Biochemist: The target is a polymerase nucleotidyl transferase domain-containing protein from Candidatus Uhrbacteria, possibly just one domain of it: MTRALLEQVRNLQIPLGSYVLFGSAPMGVRGMREIKGVDIVVIPEVFEDFKKKPDWVFEIKPNGSECLRQGSLEMFHGWWPGEWDVAKLIAEADLLEGLPFVRLEEVKRWKQMRNSDKDKVDLQLIASYQGL

The starting nanobody, numbered sequentially, is: QVQLVETGGGLVQAGGSLRLSCAASGNTFGLRMMGWYRQAPGKQRELVAAIFIGGIAAYADSVQGRFTISRDNAKNAVYLQMNSLTPEDTAVYFCNANTGPRNADSVADFYWGQGTQVTVSS

Predicted complex (target, then binder):
Amino acid sequence: MTRALLEQVRNLQIPLGSYVLFGSAPMGVRGMREIKGVDIVVIPEVFEDFKKKPDWVFEIKPNGSECLRQGSLEMFHGWWPGEWDVAKLIAEADLLEGLPFVRLEEVKRWKQMRNSDKDKVDLQLIASYQGL
Amino acid sequence: QVQLVETGGGLVQAGGSLRLSCAASGNTFGLRMMGWYRQAPGKQRELVAAIFIGGIAAYADSVQGRFTISRDNAKNAVYLQMNSLTPEDTAVYFCNANTGPRNADSVADFYWGQGTQVTVSS
Repeated sequence: MTRALLEQVRNLQIPLGSYVLFGSAPMGVRGMREIKGVDIVVIPEVFEDFKKKPDWVFEIKPNGSECLRQGSLEMFHGWWPGEWDVAKLIAEADLLEGLPFVRLEEVKRWKQMRNSDKDKVDLQLIASYQGL
Repeated sequence: QVQLVETGGGLVQAGGSLRLSCAASGNTFGLRMMGWYRQAPGKQRELVAAIFIGGIAAYADSVQGRFTISRDNAKNAVYLQMNSLTPEDTAVYFCNANTGPRNADSVADFYWGQGTQVTVSS
């Protein structure tokens, strides 16, 4: 699941420096759990380009966020909750197998702010991973 | 390659208990995380419990306090003790494991068992 999803992202051929993978993908690539989808955070120009593509469905999430969806891939031009500097997230990304991932500390901070039931489980997994 | 084989599934009445076992074989050097996922009919597969090689465990909220994960590193086996079962626990239970990334630039590989059915009747 995780590896197959990452290959779908790679096949999009988004230029390096214009996107970063957020959400749970930074946890999955480190072996904390499998992931069901990939959250792609992009610069505004990339978001507008993909919005024109017929295979990408525009939707507004319940929290008001703009999203483009293709199957298990979701694309955003911002992040929430909290304030997130997309350019900084991209610049500081961890490159793994040529793909850029948000640093684990930023994923941890995000989950602490959101603190859903699923985020509480993920925080346990992150803590267990860091105790290695 | 790592092969995972689950045992211990079956039919049990509500309030009952089951113990699932999963044995890893093949190229098992470096297994770091072992765990259990479940999939009920019409639902997505969800994490139930995970345990890292150091023995620290994580649990889904829905099973906290009722299920206990443990591992035997010498046998490369993981166990799930399931107590106070309810019909909502009915699912196929899958063993999962990974070796972690081989180096700082790589991505973890995950391995799956074929699953064992757990059915909890009222």

Structural biologist: All structures and binding outcomes here are computed, not measured.

Biochemist: The first round is A104→E + F110→H, in CDR3. A104 grazes target L96, while F110 rests against target G31, R33 and E34. What happens?

Structural biologist: The pair is predicted to destabilize the complex severely, leaving no reliable binding pose. Histidine may be too small and polar to replace phenylalanine, but the added charge could also matter.

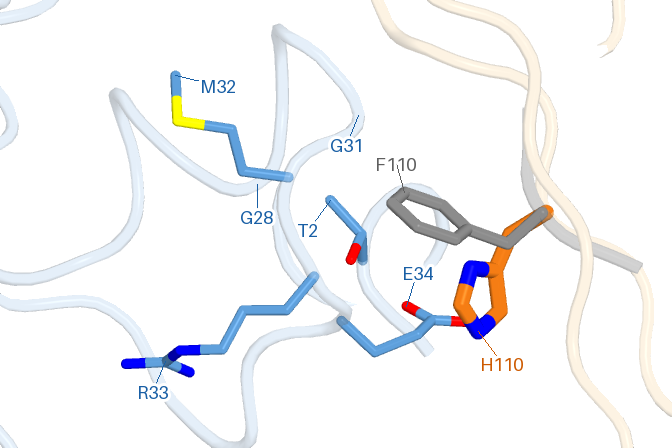
F110→H overlaid on the earlier pose near target G31, R33 and E34, with the old side chain gray, the new orange and target residues blue. The close-ups each come from a single predicted structure, whose polar contacts are dashed; the discussion ignores those that don't recur across predictions.

Biochemist: Next is R32→W + V107→M. In CDR1, R32 brushes target Y129. In CDR3, V107 contacts target L6, V29 and E97, and its backbone hydrogen-bonds to R3 and E97.

Structural biologist: Strong destabilization is predicted, with no trustworthy pose. Flexible methionine may fit worse than branched valine, or tryptophan may be too bulky.

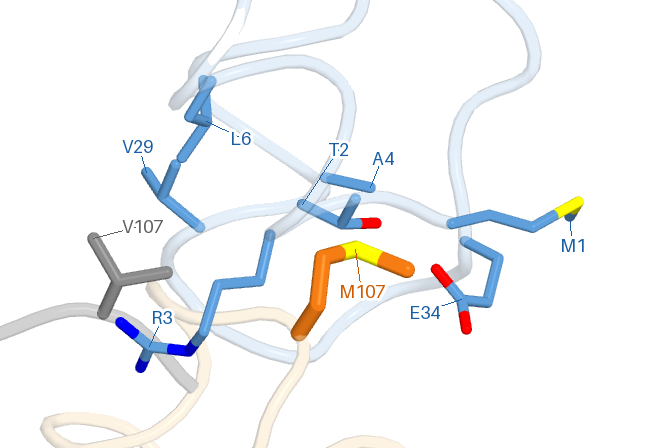
V107→M overlaid on the earlier pose near target R3, L6 and V29.

Biochemist: What about N103→G + A104→V? These CDR3 residues offer only A104's faint touch on target L96.

Structural biologist: They are predicted to destabilize the complex greatly, and its arrangement becomes uncertain. Contacts don't explain this; perhaps the loop changes shape.

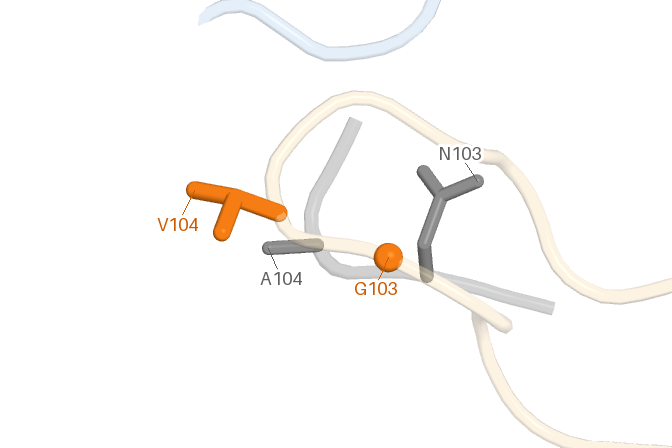
N103→G + A104→V, with no target residue close enough to draw.

Biochemist: And N96→Y + P101→D, also in CDR3? N96 skims target E34, and P101 leans on target R30.

Structural biologist: The prediction is major destabilization, without a dependable pose. Aspartate might seem suited to arginine, but proline's rigidity may matter more, or tyrosine may crowd its neighbours.

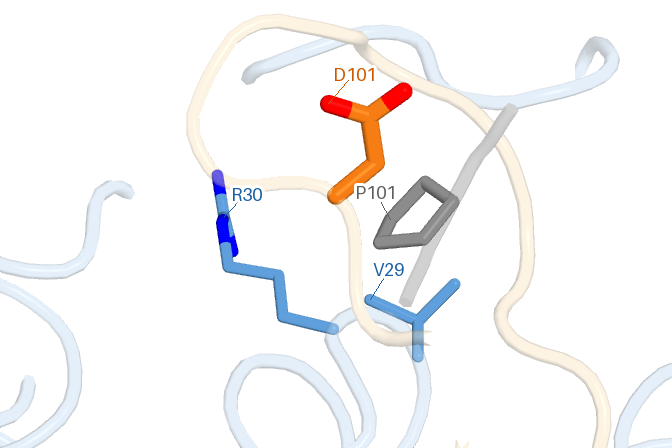
P101→D beside target V29 and R30.

Biochemist: Then S106→N + V107→G. S106 lightly touches target V29, L96 and E97, beside V107's contacts with R3, L6, V29 and E97.

Structural biologist: This is predicted to destabilize the complex sharply, and no convincing pose remains. Glycine plausibly empties a hydrophobic site, though asparagine may contribute.

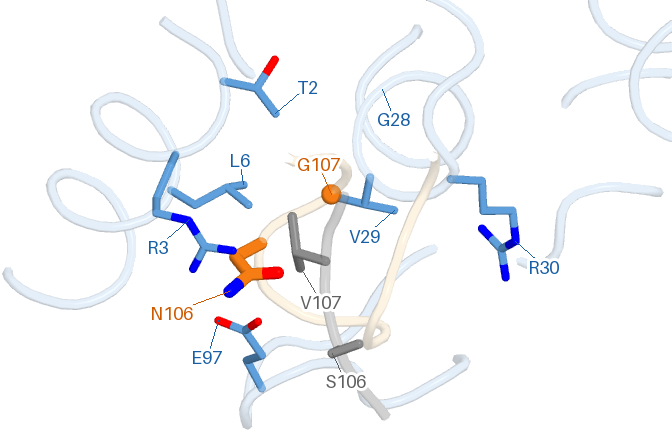
S106→N + V107→G overlaid on the earlier pose near target R3, L6, V29 and E97.

Biochemist: How about Y59→V + F110→H? The backbone of Y59, in CDR2, hydrogen-bonds to target Q124, and F110 lies against target G31, R33 and E34.

Structural biologist: Predicted stability drops steeply, with no credible pose. Histidine at 110 is now a repeat suspect, though it never appears alone.

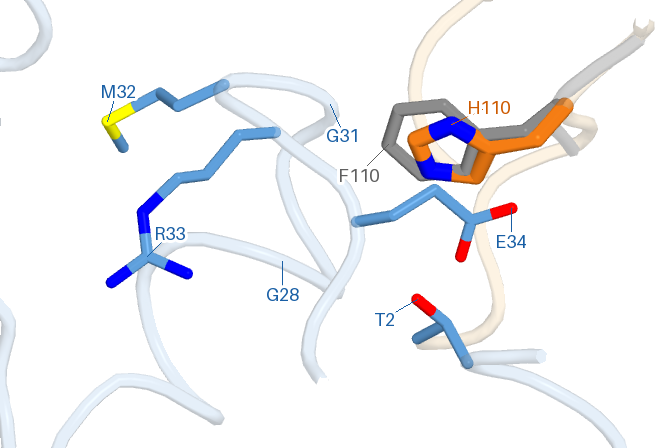
F110→H overlaid on the earlier pose near target G31, R33 and E34.

Biochemist: Now G54→N + F110→Y. G54, in CDR2, has no consistent contact, while F110 meets target G31, R33 and E34.

Structural biologist: Together they are predicted to stabilize the complex, and this becomes the template. Y110 keeps those contacts, adds target T2 and G28, and hydrogen-bonds to the backbone of G28, G31, M32 and R33. Binder N54 and R32 both rest on target L132. Tyrosine's hydroxyl probably suits the exposed backbone, but either change could help.

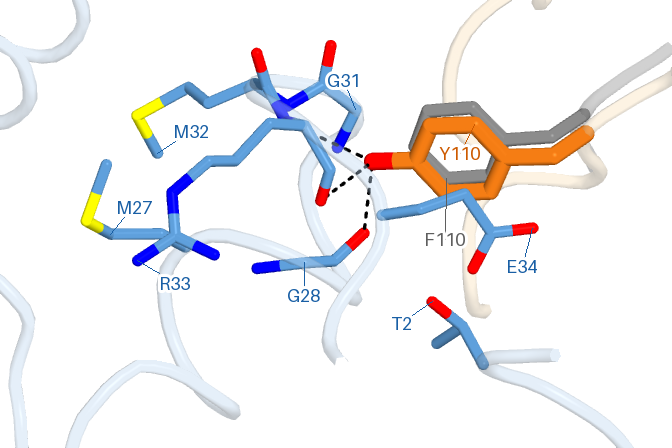
F110→Y among target T2, G28, G31, M32, R33 and E34.

Biochemist: Next, I56→R + Y110→L. I56, in CDR2, sits against target S128, and Y110 bonds to the target backbone around G31.

Structural biologist: Against the new template, heavy destabilization is predicted, and the pose is unresolved. Leucine lacks both ring and hydroxyl, a likely cost, although arginine's effect can't be separated.

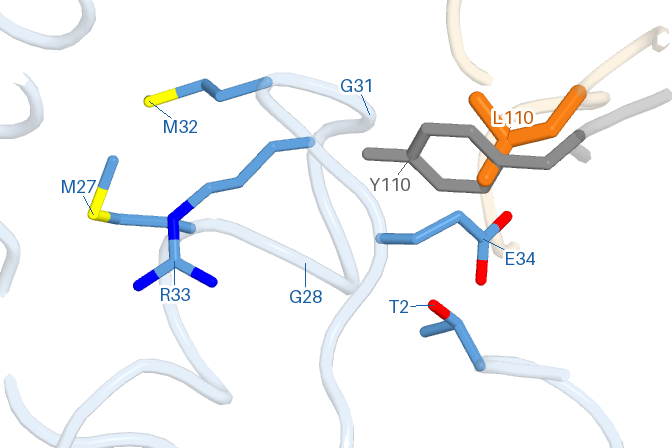
Y110→L near target G28, G31, M32 and R33.

Biochemist: And Y59→H + D105→T? Here Y59 only grazes target V121 and Q124, while D105, in CDR3, bonds backbone to backbone with target E97.

Structural biologist: Predicted stability is essentially unchanged, so the template stays. Both replacements keep those contacts, though binder R32 loses target L132. The bond at 105 apparently doesn't need aspartate.

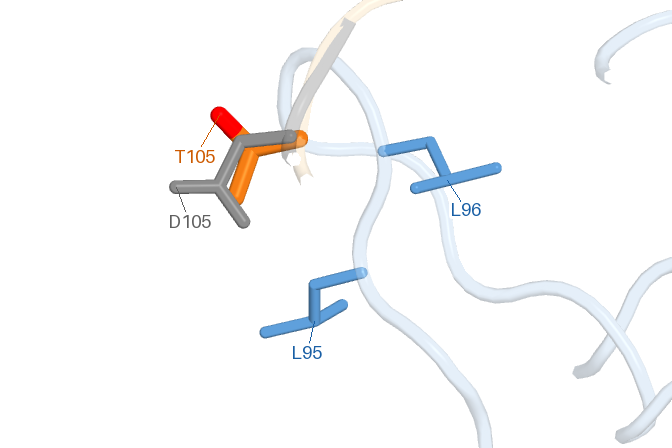
D105→T near target L95 and L96.

Biochemist: What does A58→G do alone? This CDR2 alanine nestles against target Q124 and L125.

Structural biologist: It is predicted to destabilize the complex drastically, leaving no reliable pose. That single methyl group probably fills space against the target helix, and glycine may also loosen the binder's backbone.

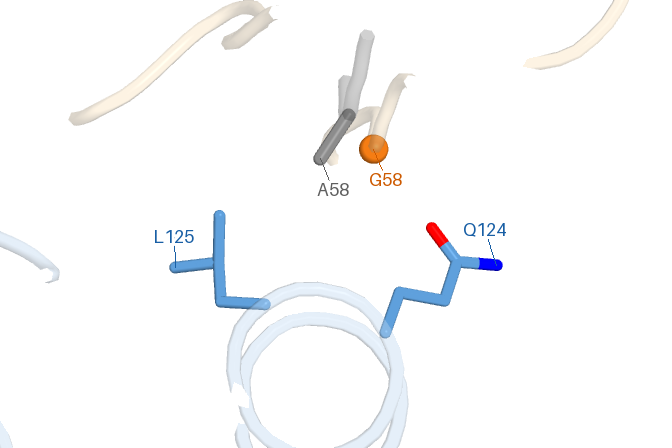
A58→G beside target Q124 and L125.

Biochemist: Then R32→Y. In the template, R32 hydrogen-bonds to the backbone of target R30 and lies against Y129 and L132.

Structural biologist: A large destabilization is predicted, with the pose in doubt. A rigid aromatic, like the earlier tryptophan, probably can't reproduce arginine's flexible reach and hydrogen bonding.

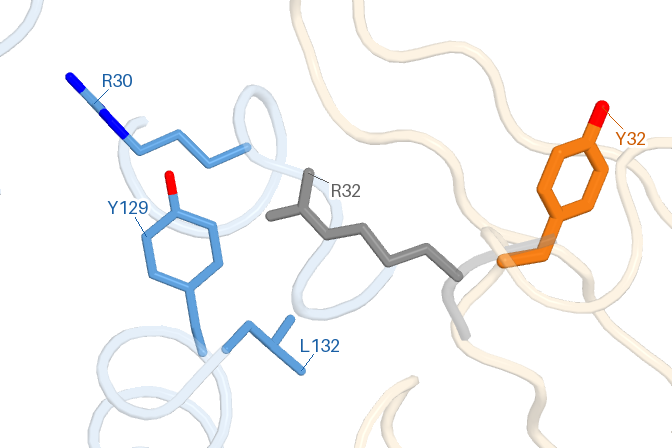
R32→Y overlaid on the earlier pose near target R30, Y129 and L132.

Biochemist: And V107→I? Valine touches target L6, V29 and E97, with backbone bonds to R3 and E97.

Structural biologist: Isoleucine is predicted to stabilize the complex and joins the template. It keeps those contacts and also reaches target L96 and F101. It likely fills the hydrophobic site better while preserving valine's branching, which methionine and glycine lack.

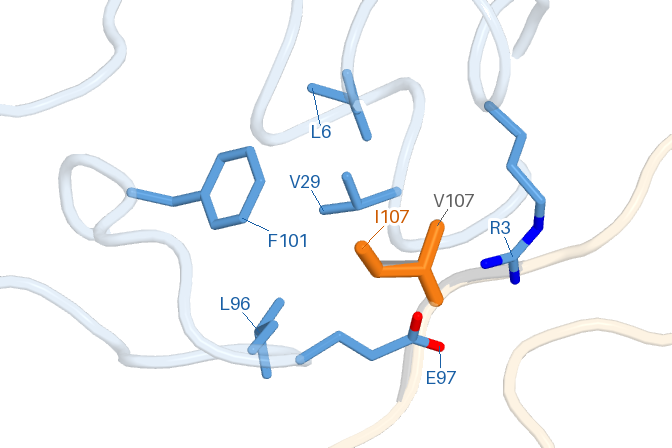
V107→I among target R3, L6, V29, L96, E97 and F101.

Biochemist: Next comes S106→R + A108→L, in CDR3. S106 brushes target V29, L96 and E97, and A108 bonds backbone to backbone with V29.

Structural biologist: The complex is predicted to be far less stable, with no well-defined pose. Larger side chains may prevent the close approach that backbone bonding requires.

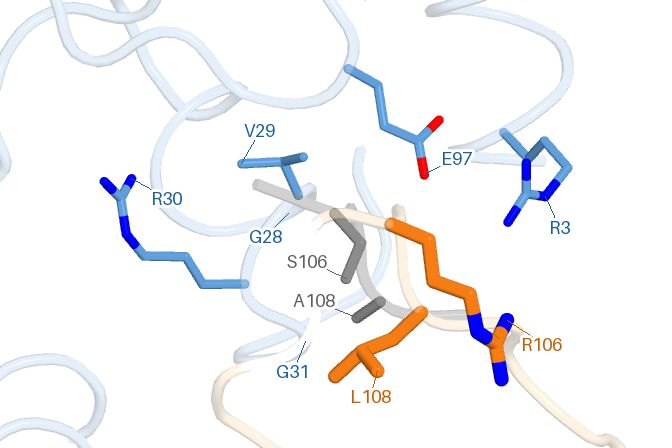
S106→R + A108→L near target R3, V29, R30 and E97.

Biochemist: What about I56→K + D105→G? I56 contacts target S128, and D105 has its backbone bond with target E97.

Structural biologist: These are predicted to stabilize the complex, and both enter the template. The two contacts persist, while binder W112 loses target M1, so contacts don't explain the gain. Removing a negative charge near E97 might help, but threonine also did that, in a pair with no net benefit.

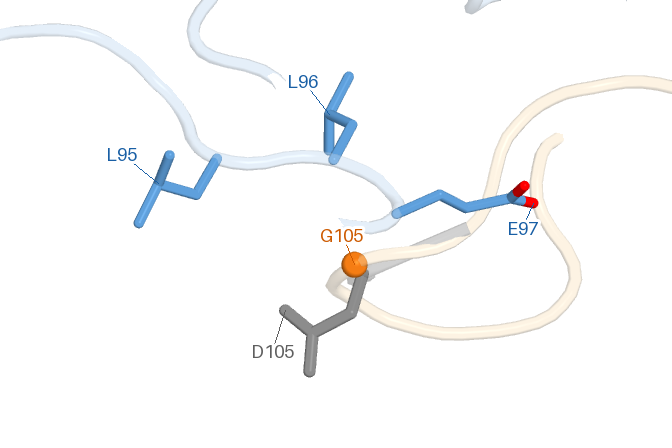
D105→G beside target L95, L96 and E97.

Biochemist: And D109→G? This CDR3 aspartate forms a salt bridge with target R3.

Structural biologist: It is predicted to destabilize the complex badly. G109 makes no lasting contact and binder P101 loses target R30, although binder R45 gains a backbone bond to target K36. The lost charge pair and a looser loop are likely causes.

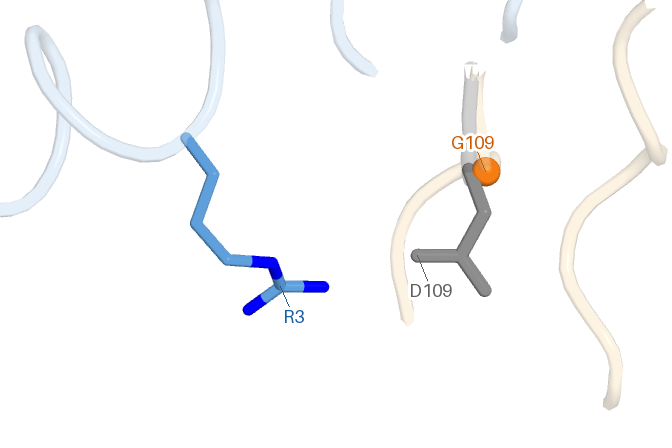
D109→G beside target R3.

Biochemist: Which design is best overall?

Structural biologist: The one carrying G54→N + I56→K + D105→G + V107→I + F110→Y. It is predicted to form a far more stable complex than the start, with a confidently modelled interface: QVQLVETGGGLVQAGGSLRLSCAASGNTFGLRMMGWYRQAPGKQRELVAAIFINGKAAYADSVQGRFTISRDNAKNAVYLQMNSLTPEDTAVYFCNANTGPRNAGSIADYYWGQGTQVTVSS

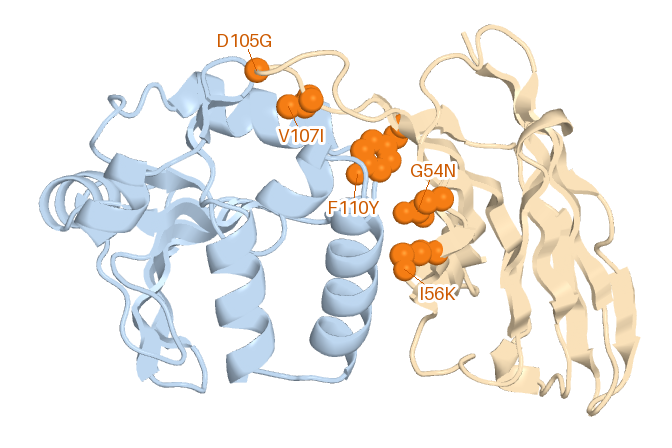
The final complex, with the target pale blue, the binder pale orange and side chains differing from the start as orange spheres.

Biochemist: So what does this target want from a binder?

Structural biologist: In CDR3, the predictions favor a branched hydrophobic residue at 107, preferably isoleucine, against target V29, and aspartate at 109 facing target R3. They favor an aromatic at 110, probably tyrosine, to bond with the target's backbone around G28 to R33. Binder 105, 107 and 108 supply backbone bonds, and 105 accepts varied side chains.

Along the target's C-terminal end, they favor keeping binder A58 against Q124 and L125, and R32 near Y129. Binder F52 and N54 also contact this stretch, though their individual contributions are untested.

Avoid glycine at binder 58 or 109 and tyrosine at 32. On weaker evidence, from paired changes, avoid histidine or leucine at 110, methionine or glycine at 107, extra bulk at 106 and 108, and disturbing P101, N103 or A104, even where contact with the target is slight.